The target was large ribosomal subunit protein uL29 from the Microgenomates group, with the sequence: MKKKAKQQIMQKKAKELETLIEKKREEVARMQLKTSEEKNKNIVRNLKHEIALMLTVLREQQILEEAAGGGTHE

The starting binder was a nanobody, numbered here sequentially rather than by an antibody scheme: QVQLQESGGGLVQAGGSLRLSCAGSGRTSSISRWAWFRQAPGKEREFVSSISVLLGTTVYRDSVKGRFTIARDNAANAVYLQMNSLKPEDTAVYYCAAYDRSERRLYWGQGTQVTVSS

Predicted starting complex, target first:
Amino acid sequence: MKKKAKQQIMQKKAKELETLIEKKREEVARMQLKTSEEKNKNIVRNLKHEIALMLTVLREQQILEEAAGGGTHE
Amino acid sequence: QVQLQESGGGLVQAGGSLRLSCAGSGRTSSISRWAWFRQAPGKEREFVSSISVLLGTTVYRDSVKGRFTIARDNAANAVYLQMNSLKPEDTAVYYCAAYDRSERRLYWGQGTQVTVSS
């Protein structure tokens, strides 16, 4: 994963990360239903690493957003 | 345990600058993100800025973008907030916070007062 993509993940709010994680998990599920091509195994591994980073950042953002009183309603 | 101590607050006229510092001590090896929050009298605490330890990625609330800069000194275990073009609405107690990934908890400083007069 490129440094720029990691930086973009680290700037996202918790709600945005939840949406992205859901989409990536669906993609992993679709790729795992395909036959075990070597290309698909590498793609799934990279997607899982991306999901792991997003989950780490999500936990940080949830705590930071909870620490701000009231927040902005959406 | 992590201890945080802010410094650098004070009284400044509108348009002026201040630099806040936050020194961390104790078990800081699991801190993954440093942040500044502020709270004005009668208002809820609000997020100001954060910086990630891994890549130095910064986040700012919209109202301070371009005026405030967060920076981290890994060797000194410290984080800074350079505040330029200060406005009366920036008046608040500013709190340093550090997120510990292993404990999944925020540590807080005691706060430093920033007062911007017109």
């Amino acid at each position: 994963m490129k440094k720029k993509a990691k930086q973009q993940i680290m700037q996202k709010k918790a709600k945005e990360l939840e949406t992205l994680i859901e989409k990536k998990r669906e993609e992993v599920a679709r790729m795992q239903l395909k036959t075990s091509e070597e290309k698909n195994k590498n793609i799934v591994r990279n997607l899982k690493h991306e999901i792991a980073l997003m989950l780490t950042v999500l936990r940080e953002q949830q705590i930071l957003e909870e620490a701000a009183g009231g927040g902005t309603h959406e | 345990q992590v201890q945080l101590q802010e410094s650098g607050g004070g009284l400044v006229q509108a348009g002026g600058s201040l630099r806040l510092s936050c020194a961390g001590s104790g078990r800081t090896s699991s801190i993954s993100r440093w942040a500044w929050f502020r709270q004005a009298p009668g208002k809820e605490r609000e997020f100001v800025s954060s910086i990630s330890v891994l890549l130095g990625t910064t986040v700012y609330r919209d109202s301070v973008k371009g005026r405030f800069t967060i920076a981290r000194d890994n060797a000194a275990n410290a984080v800074y907030l350079q505040m330029n073009s200060l406005k009366p609405e920036d008046t608040a107690v500013y709190y340093c916070a550090a997120y510990d990934r292993s404990e999944r908890r925020l540590y807080w400083g005691q706060g430093t007062q920033v007062t911007v007069s017109s």

The site comprised two helical stretches of the target, Lys6 to Gln11 and Thr56 to Ala67, and the loop that followed. The nanobody's CDR2 lay against the first stretch, CDR1 and CDR3 mainly against the second, and framework residues around target Ala67 and the loop. All structures and outcomes below were computed, and binding was never measured. Each trial mutated the reference, the best design up to that point, and was compared with it.

The first trial changed Leu55 to Trp in CDR2 and Tyr99 to Leu in CDR3. Leu55 had packed against target Lys6 and Met10, and Tyr99 against target Glu60 and Ile63. The pair was computed to be favorable and became the reference. Trp55 kept the same partners, while Leu99 added target Leu64. An aliphatic side chain may have suited this hydrophobic patch, although either mutation could have produced the gain.

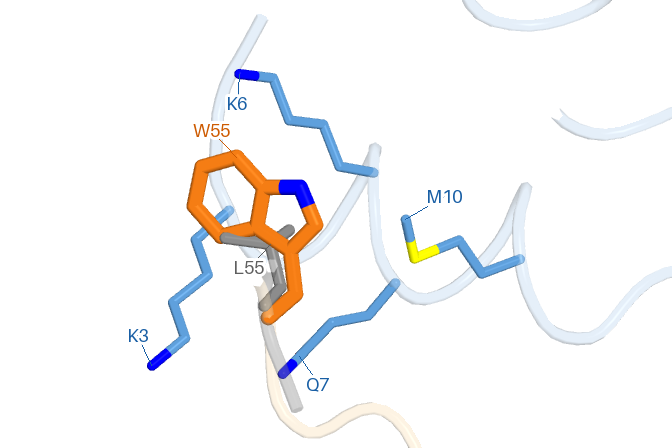
Leu55 to Trp beside target Lys6 and Met10, with the old side chain in gray, the new one in orange and target residues in blue. Only one of the repeated predictions is pictured each time, with dashes for its possible hydrogen bonds; some don't hold up in repeat predictions, and the text doesn't count them.

The second trial combined Arg33 to Ser in CDR1 with Leu99 to Ala. Arg33 had formed a salt bridge with target Glu60 and, like Leu99, touched target Leu64. Predicted affinity was far lower, and the nanobody could not be placed reliably. Shortening both side chains probably removed too much of the surface facing this helix.

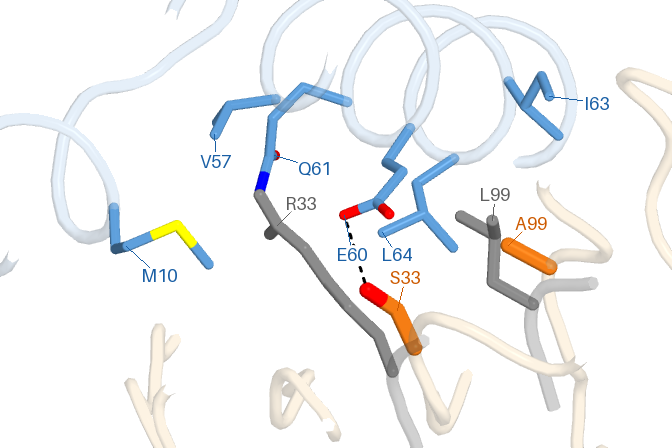
Arg33 to Ser and Leu99 to Ala near target Glu60, Ile63 and Leu64.

In the third trial, Ala35 to Gly removed a CDR1 methyl group that only grazed target Leu64. The variant scored far below the reference. Gly35 made no consistent contact, Arg33 left target Leu64, and framework residues Glu44 and Arg45 lost contacts with target Gly69. Such distant effects suggested that alanine helped hold the nanobody in shape, a role poorly served by flexible glycine.

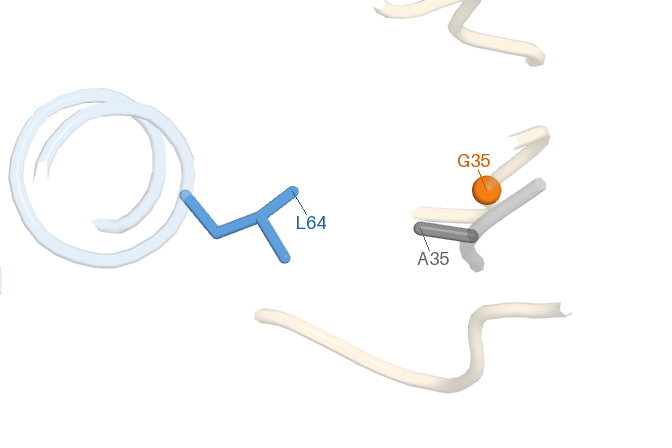
Ala35 to Gly beside target Leu64.

The fourth trial paired Ser32 to Ala in CDR1 with Arg105 to His in CDR3. Ser32 had hydrogen-bonded to target Glu60, while Arg105 brushed target Ile63. The result was inferior by the score. Ala32 could not form the hydrogen bond, His105 had no regular partner, and both Arg33 and Leu99 lost target Leu64. The missing hydroxyl was a plausible cause, though it was not tested alone.

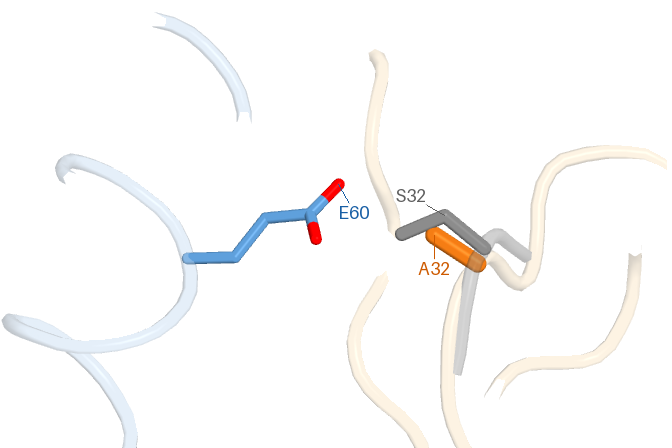
Ser32 to Ala beside target Glu60.

Arg101 to Ile and Leu106 to Ile, both in CDR3, made up the fifth trial. Arg101 had lightly touched target Thr56 and Glu60, and Leu106 had covered target Ile63 and Leu64. Together they were predicted to destabilize the complex. Ile101 packed on target Arg59 and Glu60, but Ile106 retained only Ile63. Branching nearer the backbone may have cost position 106 its reach.

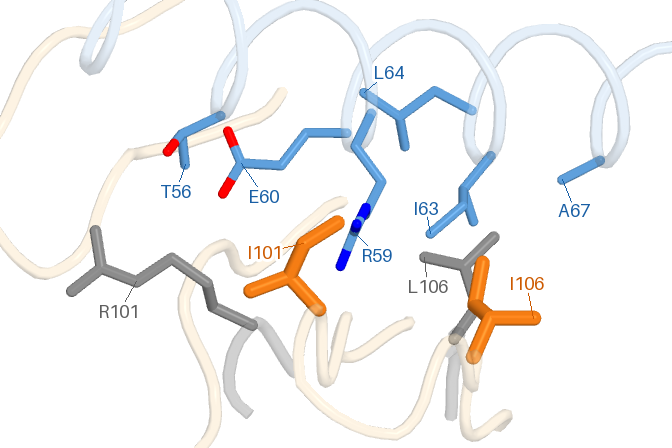
Arg101 to Ile and Leu106 to Ile along the target helix from Thr56 to Ala67.

The sixth trial changed Arg33 to Lys, at the salt bridge to target Glu60, and Ser52 to Leu, at a CDR2 position just within reach of target Met10. Predicted affinity was lower. Leu52 packed on Met10, but nearby Thr57 lost target Gln7 and Met10, and Lys33 kept target Leu64 without forming the salt bridge. Positive charge alone apparently did not reproduce arginine's contacts.

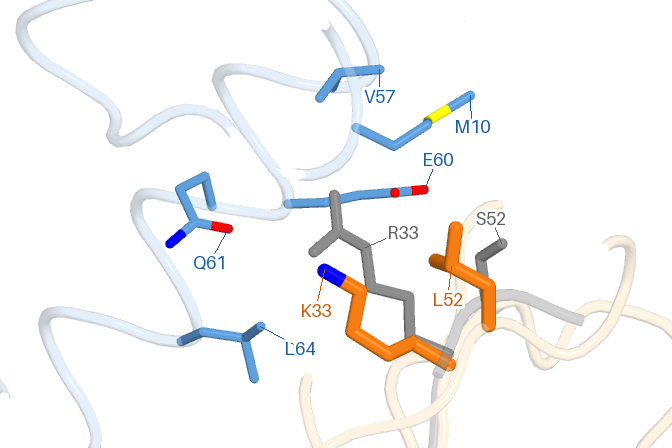
Arg33 to Lys and Ser52 to Leu near target Met10, Glu60 and Leu64.

In the seventh trial, Arg33 to Met accompanied Trp55 to Phe, replacing residues that had faced target Glu60 and Leu64, and Lys6 and Met10, respectively. The combination was computed to be strongly unfavorable. Phe55 kept its packing and gained a backbone hydrogen bond to target Gln7, whereas Met33 held only Leu64. Losing arginine's polar end may have mattered, but the two effects could not be separated.

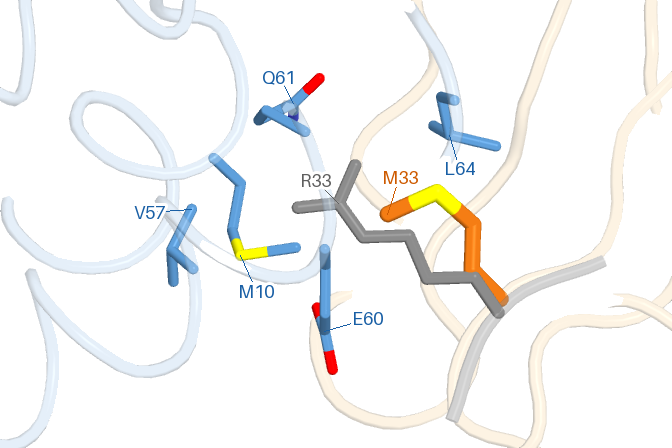
Arg33 to Met near target Glu60, Gln61 and Leu64.

The eighth trial introduced Trp55 to Ser alone, where the indole had rested on target Lys6 and Met10. It was predicted to destabilize the complex greatly. Ser55 reached only Met10, Arg33 lost its salt bridge, and the backbone of binder Thr58 lost its hydrogen bond to target Gln11. Serine was probably too short to cover the hydrocarbon portions of both target side chains.

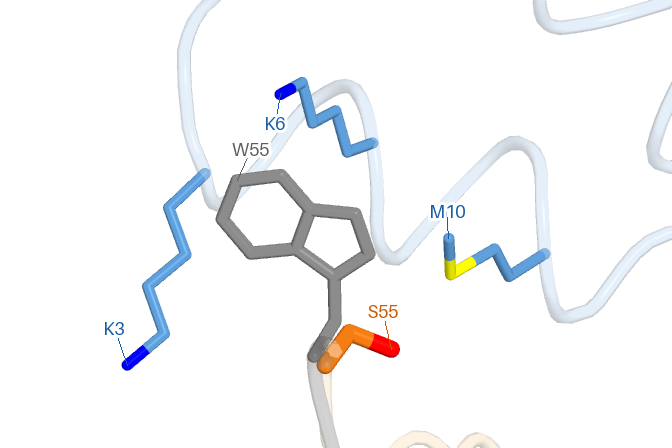
Trp55 to Ser beside target Lys6 and Met10.

Thr57 to Asn, the ninth trial, altered a CDR2 residue nestled among target Gln7, Met10 and Gln11. The design was far inferior by the score. Asn57 hydrogen-bonded to the backbone of Met10 but packed on neither glutamine, and binder Thr58 and Val59 lost their hold on Gln11. Threonine's compact, branched shape seemed more valuable than the added bond.

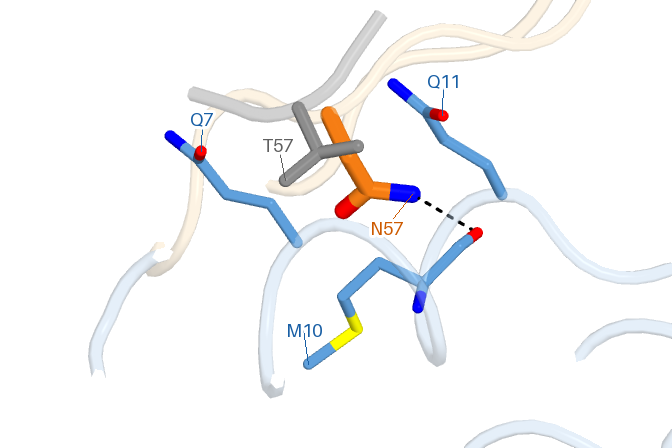
Thr57 to Asn among target Gln7, Met10 and Gln11.

The tenth trial joined Trp55 to Ser with Arg101 to Thr. The tryptophan had covered target Lys6 and Met10, and the arginine had skimmed target Thr56 and Glu60. Predicted affinity was again much lower. Both replacements made only marginal contacts, and the earlier single mutation suggested that Ser55 was enough to explain the loss.

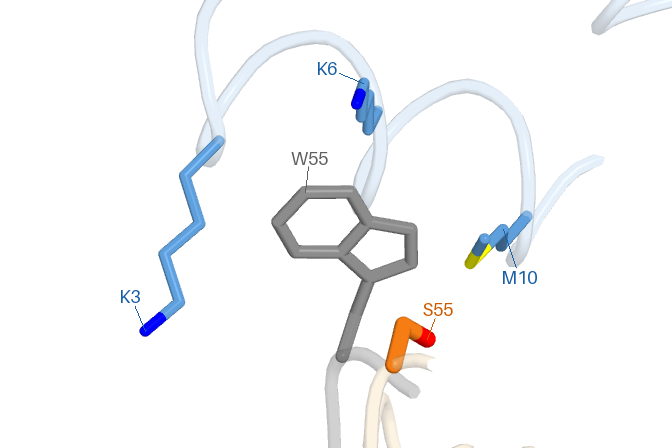
Trp55 to Ser near target Lys3, Lys6 and Met10.

The eleventh trial changed Arg104 to Trp in CDR3, where the arginine had lain against the like-charged target Arg59. This mutation was predicted to stabilize the complex and was carried forward. Trp104 packed across target Thr56, Arg59, Glu60 and Ile63. It probably both relieved charge repulsion and supplied a broad surface to lie along the helix.

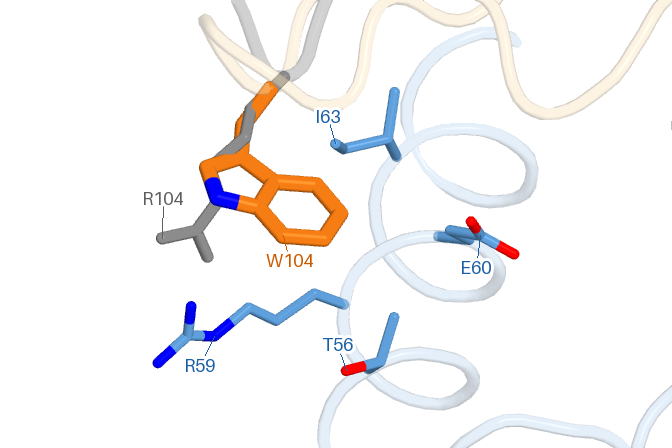
Arg104 to Trp against target Thr56, Arg59, Glu60 and Ile63.

In the twelfth trial, Thr58 to Glu in CDR2 was combined with Leu106 to Tyr. Thr58 had bonded through its backbone to target Gln11, and Leu106 had packed on target Ile63 and Leu64. The pair scored far below the reference and yielded no dependable binding geometry. Tyrosine may have fitted the aliphatic patch poorly, but there were no contacts from which to judge.

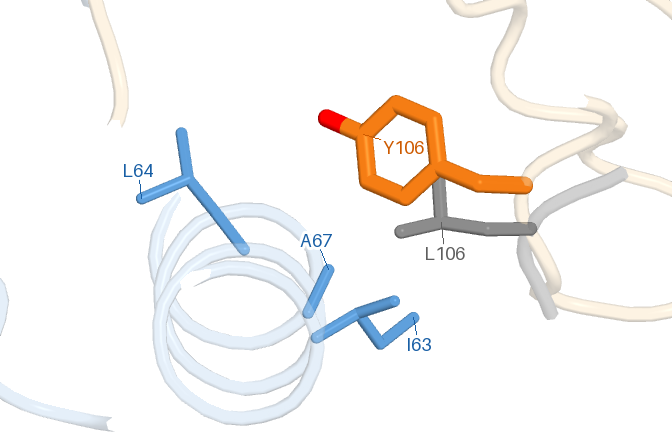
Leu106 to Tyr near target Ile63, Leu64 and Ala67.

The thirteenth trial made two CDR2 mutations, Ser52 to Tyr and Trp55 to Leu. Ser52 had scarcely touched target Met10, while Trp55 by then contacted target Lys6, Met10 and Leu53. Predicted affinity was higher, and this design became the reference. Tyr52 packed on Met10 and hydrogen-bonded to its backbone, and Leu55 still covered Lys6 and Met10. The tyrosine's contacts plausibly contributed, although its effect was not isolated. Arg33 lost its salt bridge, which was therefore apparently dispensable here.

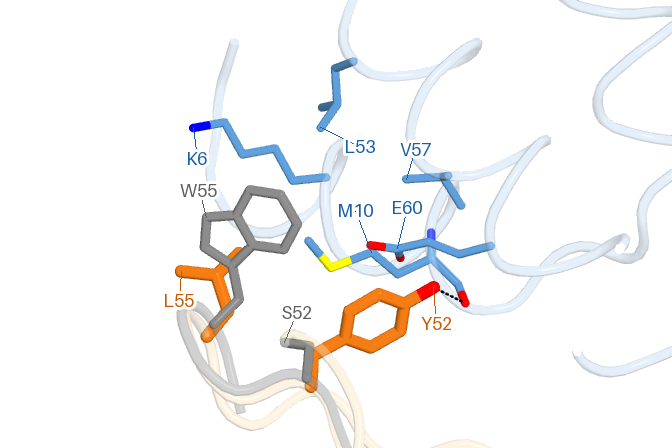
Ser52 to Tyr and Trp55 to Leu near target Lys6, Met10 and Leu53.

Thr57 to Phe and Trp104 to Arg followed in the fourteenth trial. Thr57 had touched target Gln7, Met10 and Gln11, and Trp104 target Arg59, Glu60 and Ile63. The combination was computed to be unfavorable. Phe57 reached target Lys3 and Lys6 but abandoned Gln11, and Arg104 again faced Arg59. Reversing the earlier gain at position 104 could have accounted for the decline, leaving phenylalanine's effect uncertain.

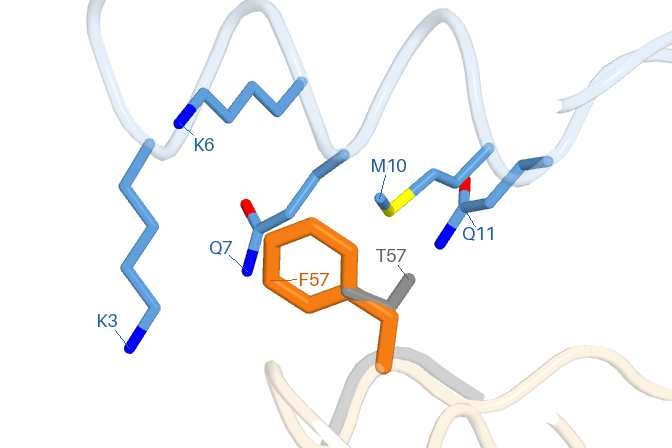
Thr57 to Phe beside target Lys3, Lys6, Gln7, Met10 and Gln11.

The fifteenth trial changed Trp104 to Ser and Leu106 to Phe, two residues that had shared target Ile63. The variant scored below the reference. Ser104 hardly reached the helix. Phe106 extended to target Ala67, but binder Phe37 and Leu99 lost target Leu64, which binder Phe47 now touched. The larger ring may have displaced its neighbors without making up for the tryptophan.

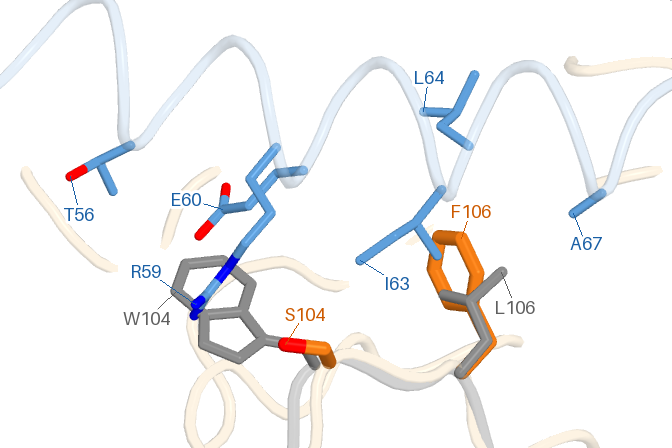
Trp104 to Ser and Leu106 to Phe near target Arg59, Ile63, Leu64 and Ala67.

In the sixteenth trial, Tyr52 to Met and Leu99 to Gly replaced one residue bonded to target Met10 and another spanning target Glu60, Ile63 and Leu64. The design was much inferior by the score, even though Arg33 regained its salt bridge. Met52 kept the packing without the hydrogen bond, and Gly99 made no lasting contact. An unfilled space over the hydrophobic patch was a likely contributor.

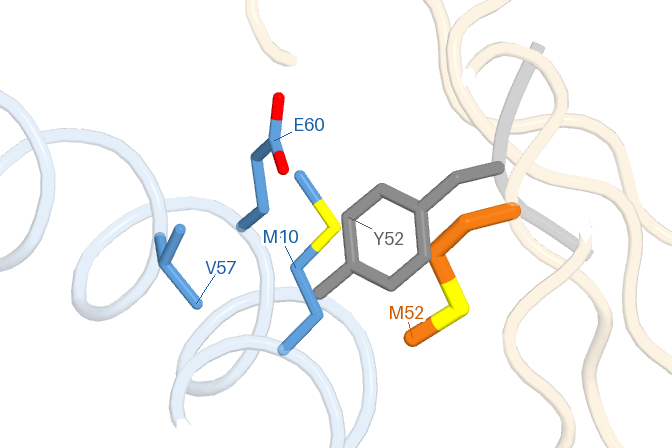
Tyr52 to Met near target Met10, Val57 and Glu60.

The seventeenth trial paired Arg33 to Leu with Val59 to Ile in CDR2. Arg33 had packed on target Glu60 and hydrogen-bonded to target Gln61, and Val59 had touched target Gln11. Predicted affinity was lower. Leu33 packed on target Glu60 and Leu64, and Ile59 kept Gln11, but Tyr52 traded its bond to target Met10 for bonds to Glu60 and Gln61. Thr57 and Thr58 also lost contacts, suggesting that CDR2 had become less well seated.

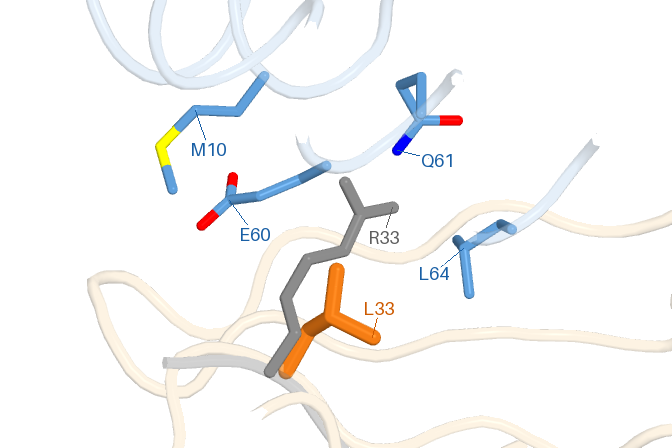
Arg33 to Leu near target Glu60, Gln61 and Leu64.

Leu55 to Arg, the eighteenth trial, replaced the side chain covering target Lys6 and Met10. It scored about level with the reference and was not retained. Arg55 brought a like charge near Lys6 but still packed on Met10, and Arg33 recovered its salt bridge. Unlike serine, arginine probably had enough hydrocarbon length to serve here.

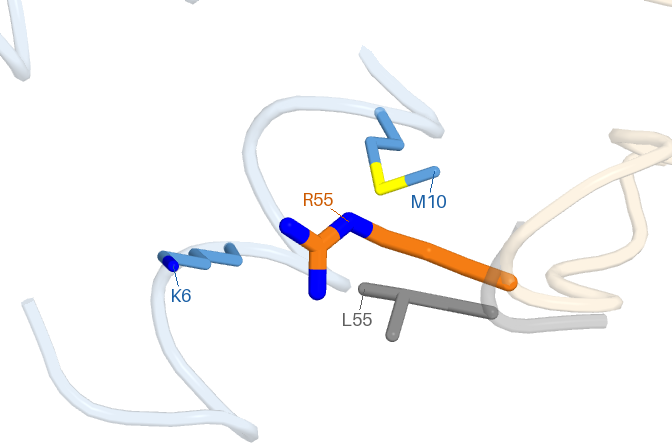
Leu55 to Arg beside target Lys6 and Met10.

The nineteenth trial changed Leu99 to Ser and Leu106 to Val, both of which had packed on target Ile63 and Leu64. The pair was computed to be highly unfavorable, and no reliable arrangement of the complex emerged. Shortening both leucines presumably stripped the patch of much of its hydrophobic cover.

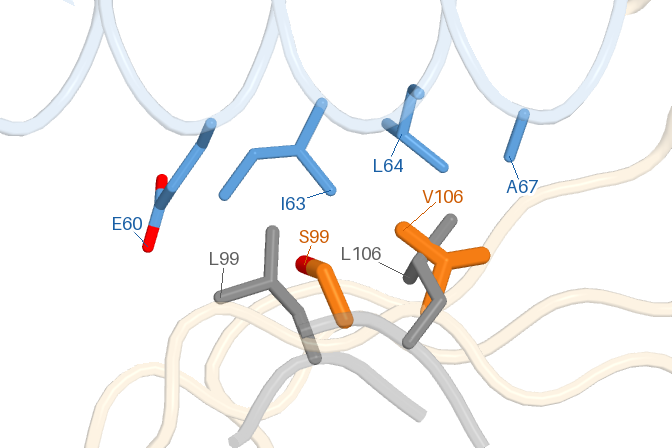
Leu99 to Ser and Leu106 to Val near target Ile63 and Leu64.

The best design was thus that of the thirteenth trial, which scored far above the start and had a confidently predicted interface. It carried Ser52 to Tyr, Tyr99 to Leu and Arg104 to Trp, with position 55 restored to leucine. Its sequence was: QVQLQESGGGLVQAGGSLRLSCAGSGRTSSISRWAWFRQAPGKEREFVSSIYVLLGTTVYRDSVKGRFTIARDNAANAVYLQMNSLKPEDTAVYYCAALDRSEWRLYWGQGTQVTVSS

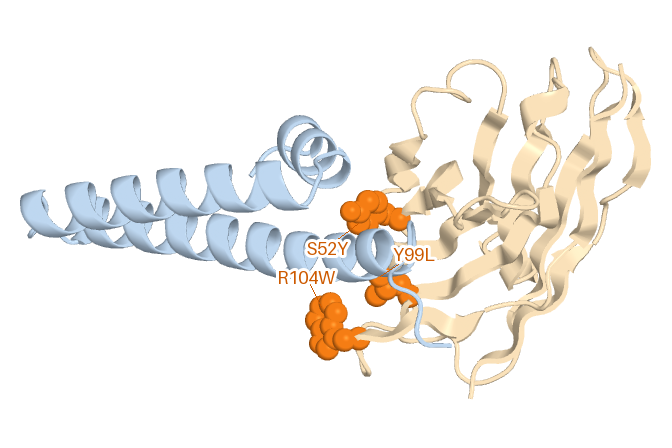
The final complex, with the target in pale blue, the binder in pale orange and side chains differing from the start as orange spheres.

Overall, the predictions favored leucines at binder positions 99 and 106 over target Ile63 and Leu64, with tryptophan at 104 beside target Arg59. Around target Met10, they favored tyrosine at 52, a sizable side chain at 55 and threonine at 57. Ser32 and Arg33 supplied polar partners for target Glu60 and Gln61, while framework Phe37, Glu44, Arg45 and Trp108 held the end of the helix and the loop. The clearest things to avoid, each supported by a single mutation, were glycine at 35, serine at 55, asparagine at 57 and arginine at 104. Small residues at 99 and all replacements tried at 33 and 106 were also disfavored, although only in combination with other mutations.